# Mutating a nanobody against TusB

The target is TusB from Endozoicomonadaceae bacterium Pac_P3-11-1: MNTLHIVNKPGSPLALCQRAILPDDGILFIEDGVYCIKENLDDMKNLTQEQSIYCLKTDCQARGIVTIHPHISVIDYDIFVTLSCQYDQVISWF

The starting nanobody, numbered sequentially: QVQLVESGGGSVQAGGSLRLSCAASGVTDNIIIMGWFRQAPGKQREFVAAIVVVDGTTYYADSVKGRFTITRDNAKNTMYLQMDSLKPEDTAVYYCNALVRVSPRLWRNYWGQGTQVTVSS

Predicted complex (target, then binder):
């Protein structure tokens, strides 16, 4: 069973997600959660290349985030919709 | 607590058309997205089309754009896939899928049993 984890802000939501995430899982940052993907990855130190890491393009653009790690996939809302159907389940960490 | 039943599969010559149906029953108020996936023998299951329940927005795999149309009848909780200009490459088992909100923080995907589509030259 693989899970798409959605994180909408830094702090406790990210911390709780990191405790639950497994190697074949994905993580998607939306809203203020996109601040987690800045060049400072200390908050994301437990994430590896084994997880797929995404962020929502519109949320990044709205917040002026232009420098994104090359391991992070910037996706549109259409890919978010199809991606949500490709995992067994989706968990929100809000 | 959502059950999905596909129908409308069958055999057709290349260039023909088929219409698949997926009837959803159970607690259908919590369905967020409905979609179609397909799996050909020896291949991985692949995305075909999806529809967002709340606003009707549709999404398609590149391989079917312009040939397939997904629609939904809200009153009947039934989703349709109109498949036109069918090619032998479209031969697969087609699965209906629904992404359902099962609790405040958890969405889960449910699947039908699949319906065979065969397109002959």
């Amino acid at each position: 069973m693989n899970t798409l984890h959605i994180v909408n802000k830094p702090g406790s939501p990210l911390a709780l997600c990191q405790r639950a995430i497994l190697p074949d899982d994905g993580i998607l940052f939306i809203e203020d959660g996109v601040y987690c993907i800045k060049e400072n990855l200390d908050d994301m130190k437990n994430l590896t290349q084994e997880q797929s890491i995404y962020c929502l393009k519109t949320d990044c653009q709205a917040r002026g985030i232009v420098t994104i790690h090359p391991h992070i996939s910037v996706i549109d809302y259409d890919i978010f919709v199809t991606l949500s159907c490709q995992y067994d389940q989706v968990i929100s960490w809000f | 607590q959502v059950q999905l039943v596909e129908s409308g599969g069958g055999s057709v010559q290349a260039g023909g058309s088929l219409r698949l149906s997926c009837a959803a029953s159970g607690v259908t108020d919590n369905i967020i997205i409905m979609g179609w996936f397909r799996q050909a023998p020896g291949k991985q299951r692949e995305f075909v089309a999806a529809i967002v329940v709340v606003d009707g927005t549709t999404y398609y795999a590149d391989s079917v754009k312009g040939r397939f149309t997904i629609t939904r009848d809200n009153a009947k909780n039934t989703m349709y896939l109109q498949m036109d200009s069918l090619k032998p490459e479209d031969t697969a088992v087609y699965y209906c899928n629904a992404l359902v909100r099962v609790s405040p923080r958890l969405w889960r995907n449910y699947w039908g049993q699949g319906t065979q589509v065969t397109v002959s030259s």

Every structure and binding effect here is a computer prediction, not a measurement.

## CDR3 and the target's C-terminal strand

What does W107Y do? The binder's W107, in CDR3, lies against the target's V90 and hydrogen-bonds with it backbone to backbone.

Prediction: The candidate binds better, and it becomes the running best. Tyrosine keeps both interactions, while the binder's R105 gains a hydrogen bond to the backbone of the target's S92. The smaller ring may let the loop settle more comfortably along the strand.

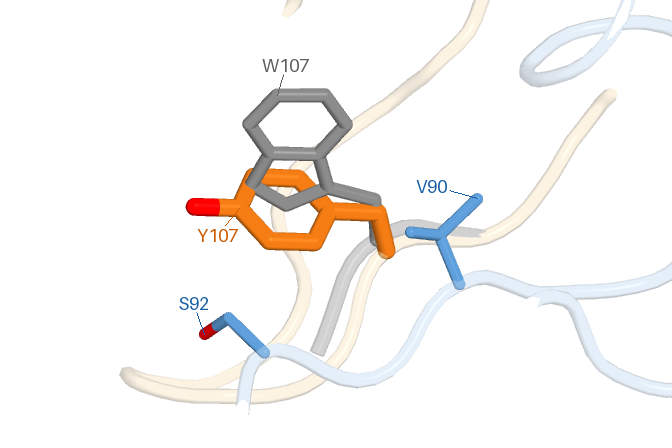
W107Y near the target's V90 and S92, with the old side chain in gray, the new one in orange and target residues in blue. These views use one predicted model apiece and draw its polar contacts as dashes; the text goes by what most predictions agree on, which may be fewer bonds.

Next door, the binder's L106 rests against the target's Q89 and I91. How does L106F compare?

Prediction: It is inferior by the score. Phenylalanine reaches I91 but loses Q89, and new contacts from the binder's R105 to the target's I91 and W93 do not compensate. A flat ring probably fits here less well than leucine.

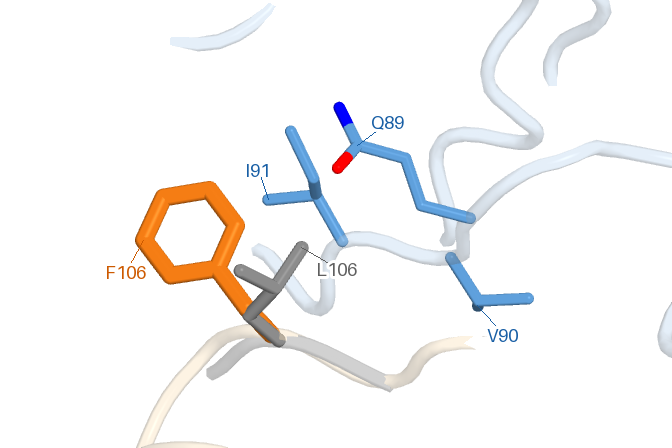
L106F with the target's Q89, V90 and I91.

What about L99N, at a CDR3 leucine that only grazes the target's S84 and V90?

Prediction: The score is about level, so L99 stays. Asparagine hydrogen-bonds to the backbone of S84, and the binder's N109 adds a bond to the backbone of the target's C85. These may only repay the cost of taking polar groups out of water.

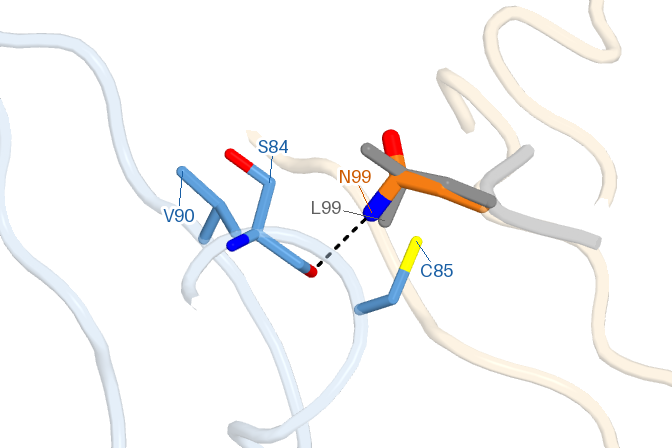
L99N with the target's S84, C85 and V90.

The binder's R108 hydrogen-bonds to the target's Q89. What happens with R108L?

Prediction: Binding is essentially unchanged, and R108 is retained. Leucine leans on Q89 instead, which suggests that nonpolar contact can stand in for the hydrogen bond.

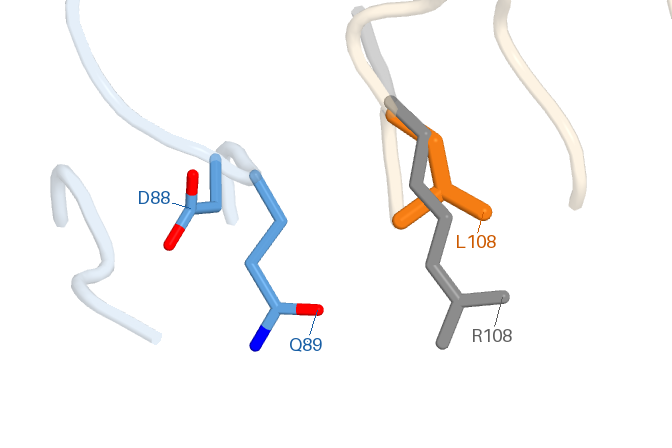
R108L beside the target's D88 and Q89.

How does L106D fare, putting an acid where the binder's leucine meets the target's Q89 and I91?

Prediction: This candidate is far inferior by the score, and no reliable binding arrangement emerges. A short, charged side chain is probably a poor partner for the hydrocarbon surface of I91.

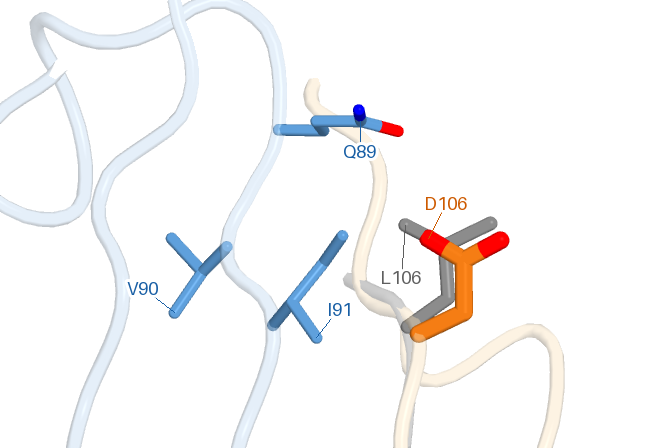
L106D with the target's Q89, V90 and I91.

## CDR2 and the target's helix

In CDR2, the binder's Y59 sits against D78 and V81 on a target helix. What is the effect of Y59E?

Prediction: The nanobody is expected to bind much worse, and it cannot be placed on the target with confidence. Glutamate would bring a negative charge close to D78 and offer little nonpolar surface to V81.

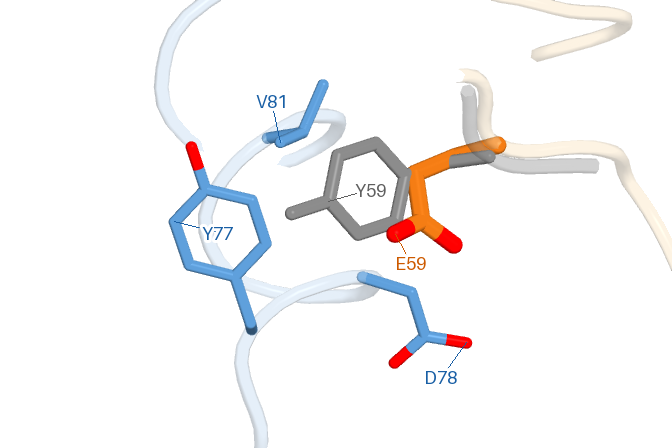
Y59E with the target's Y77, D78 and V81.

And Y59W, which enlarges the binder's ring beside the target's D78 and V81?

Prediction: It too falls far below the running best by the score. Tryptophan leaves both residues for the target's Y77. The binder's F47 and W111 pick up the target's V81 and C85, respectively, while its F37 loses the target's Q86. The larger ring seems to shift how the nanobody sits on the helix.

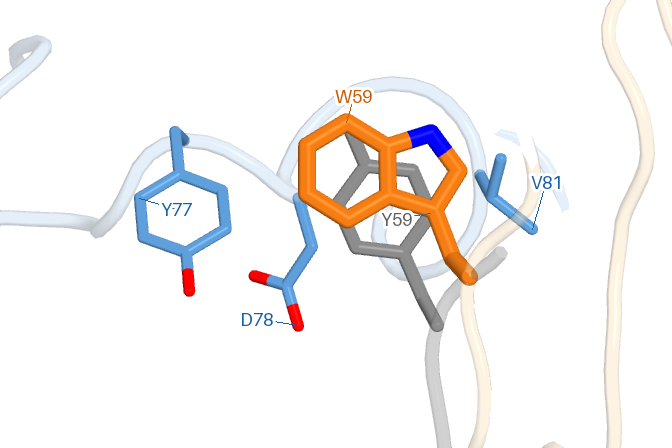
Y59W with the target's Y77, D78 and V81.

## CDR3 along the strand and adjoining loop

The binder's Y107 meets the target's V90 through both side chain and backbone. What does Y107R change?

Prediction: The candidate is expected to bind worse. Arginine preserves both interactions and even adds a hydrogen bond to the target's S92, so the contacts alone do not explain the drop. A flexible, charged chain may cover V90 less effectively than a ring.

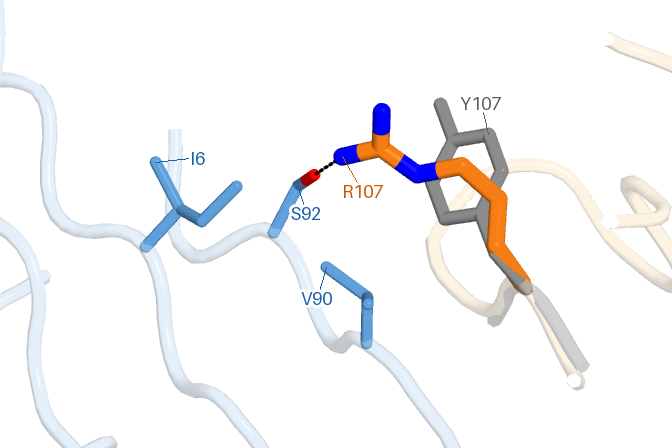
Y107R with the target's I6, V90 and S92.

What if R108G removes the binder side chain that hydrogen-bonds to the target's Q89?

Prediction: By the score, the result is inferior. Glycine only brushes the target's D88 and Q89. Since leucine was tolerated, the likely cause is lost side-chain contact or a floppier backbone, rather than lost charge.

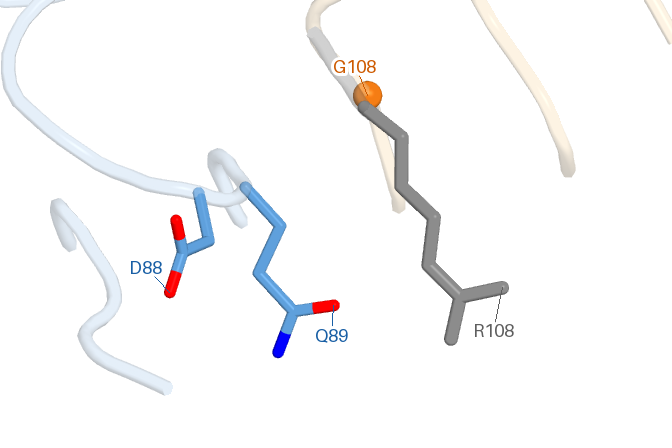
R108G beside the target's D88 and Q89.

How does L106R behave in place of the binder's leucine against the target's Q89 and I91?

Prediction: It is modelled to bind much worse, with no dependable docking geometry. Charges of both signs have now done badly here, suggesting that this spot needs a nonpolar side chain.

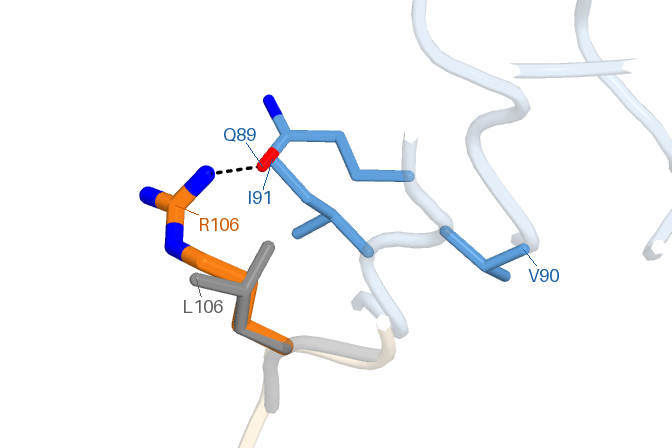
L106R with the target's Q89, V90 and I91.

Y107T swaps the binder's ring over the target's V90 for a small, branched side chain. Where does that leave the design?

Prediction: It ends up far inferior by the score, and its position on the target is uncertain. Threonine may be too short to cover V90, which tryptophan, tyrosine and arginine all reach.

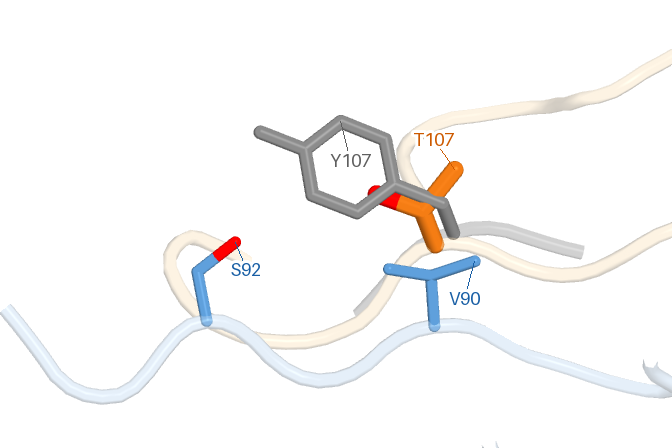
Y107T with the target's V90 and S92.

The binder's N109 hydrogen-bonds to the backbone of the target's S84 and Y87, touches C85, and pairs its own backbone with that of D88. What does N109L bring?

Prediction: Computed binding is much worse, and no convincing complex forms. Leucine is similar in size but cannot hydrogen-bond through its side chain, so it would likely leave target backbone groups buried without partners.

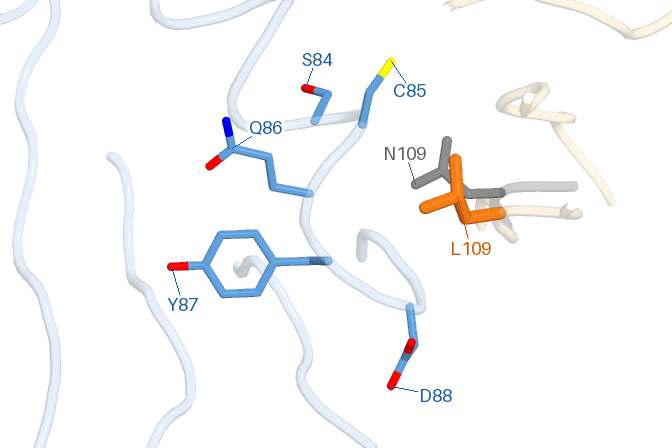
N109L with the target's S84, C85, Q86, Y87 and D88.

## The helix face, from all three CDRs

What comes of Y59I, which gives the binder an aliphatic side chain where tyrosine meets the target's D78 and V81?

Prediction: This candidate is superior by the score and takes over as the running best, carrying W107Y with it. Isoleucine touches the same residues, so the contacts do not reveal the reason. Plausibly it fits V81 snugly, without glutamate's charge or an aromatic ring's bulk.

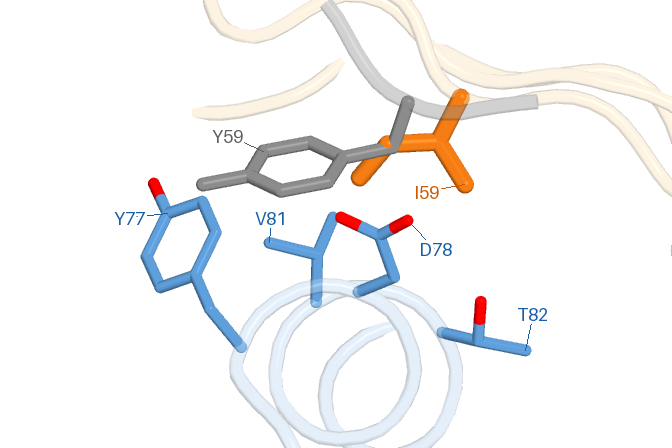
Y59I with the target's Y77, D78, V81 and T82.

In CDR1, the binder's I33 nestles against the target's V81 and C85. How does I33Y turn out?

Prediction: The design is expected to bind far worse, with no trustworthy placement on the target. There is probably too little room against the helix for tyrosine.

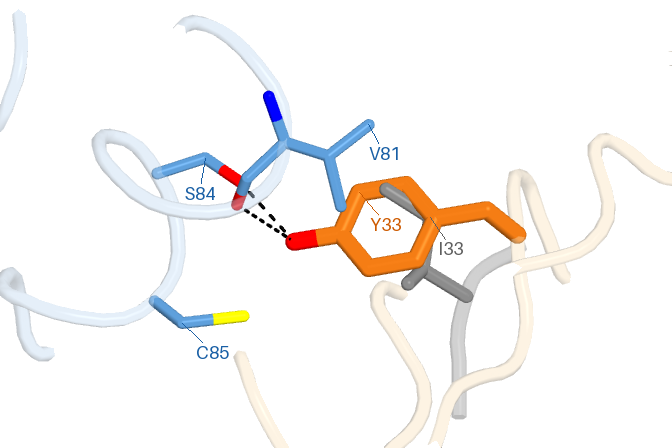
I33Y with the target's V81, S84 and C85.

What does L99R do, given that the binder's leucine makes only glancing contact with the target's S84 and V90?

Prediction: The score marks it as far inferior, and the bound arrangement is unresolved. Asparagine was tolerated, so arginine's length or charge is a likelier problem than polarity itself.

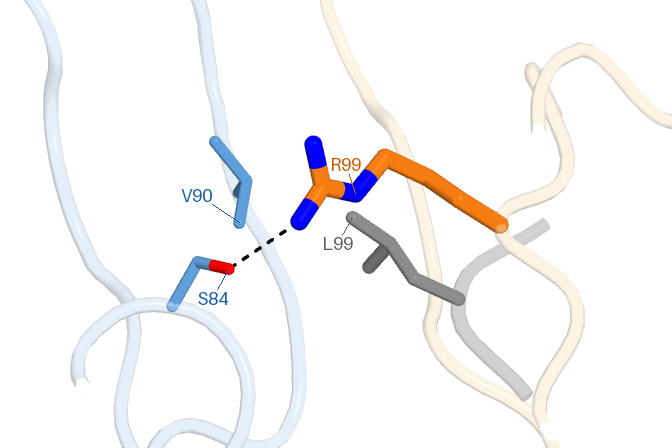
L99R with the target's S84 and V90.

Does I33L make a difference, moving only the branch point of the binder side chain that touches the target's V81 and C85?

Prediction: It does, and computed binding is worse. Leucine keeps V81 but loses C85, and the binder's V52 also loses touch with V81. Shape appears to matter here even at equal size.

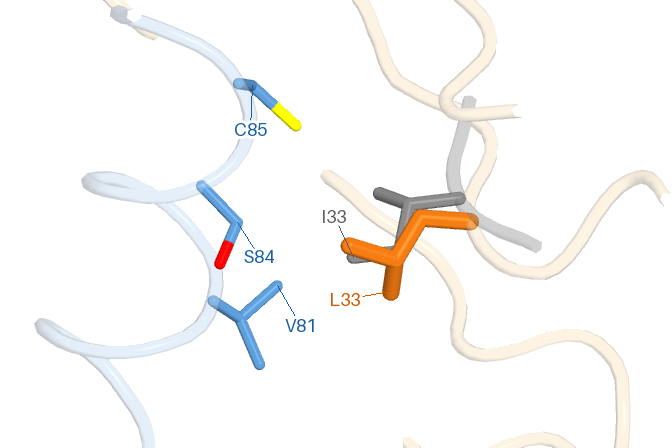
I33L with the target's V81, S84 and C85.

## What TusB wants from a binder

The best design overall is Y59I+W107Y. It is predicted to bind far better than the starting nanobody, with a confidently modelled interface.

Its sequence is: QVQLVESGGGSVQAGGSLRLSCAASGVTDNIIIMGWFRQAPGKQREFVAAIVVVDGTTIYADSVKGRFTITRDNAKNTMYLQMDSLKPEDTAVYYCNALVRVSPRLYRNYWGQGTQVTVSS

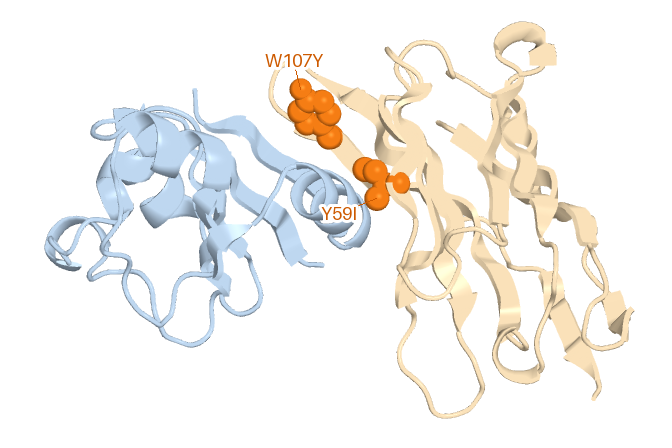
The whole final complex, with the target in pale blue, the binder in pale orange and the side chains that differ from the start as orange spheres.

Along the target's strand and adjoining loop, the predictions favor a CDR3 that pairs backbone to backbone: binder R105 with target S92, Y107 with V90, and N109 with D88. They prefer leucine at binder position 106 and an aromatic ring at 107, tyrosine over tryptophan. Position 108 accepts arginine or leucine, while 109 favors asparagine, whose amide bonds to the target's backbone.

On the helix, the predictions favor compact, branched, nonpolar side chains around the target's V81 and C85, specifically isoleucine at binder positions 33 and 59. The binder's F37, F47, V52 and N97 also contact this helix, though none was varied. Position 99 tolerates leucine or asparagine.

The predictions argue against large rings at binder positions 33, 59 and 106, and against the charges tried at 59, 99, 106 and 107. They also disfavor threonine at 107, glycine at 108, and leucine at 33 or 109. An added hydrogen bond is not enough to justify a mutation on this surface, where fit seems to count for more.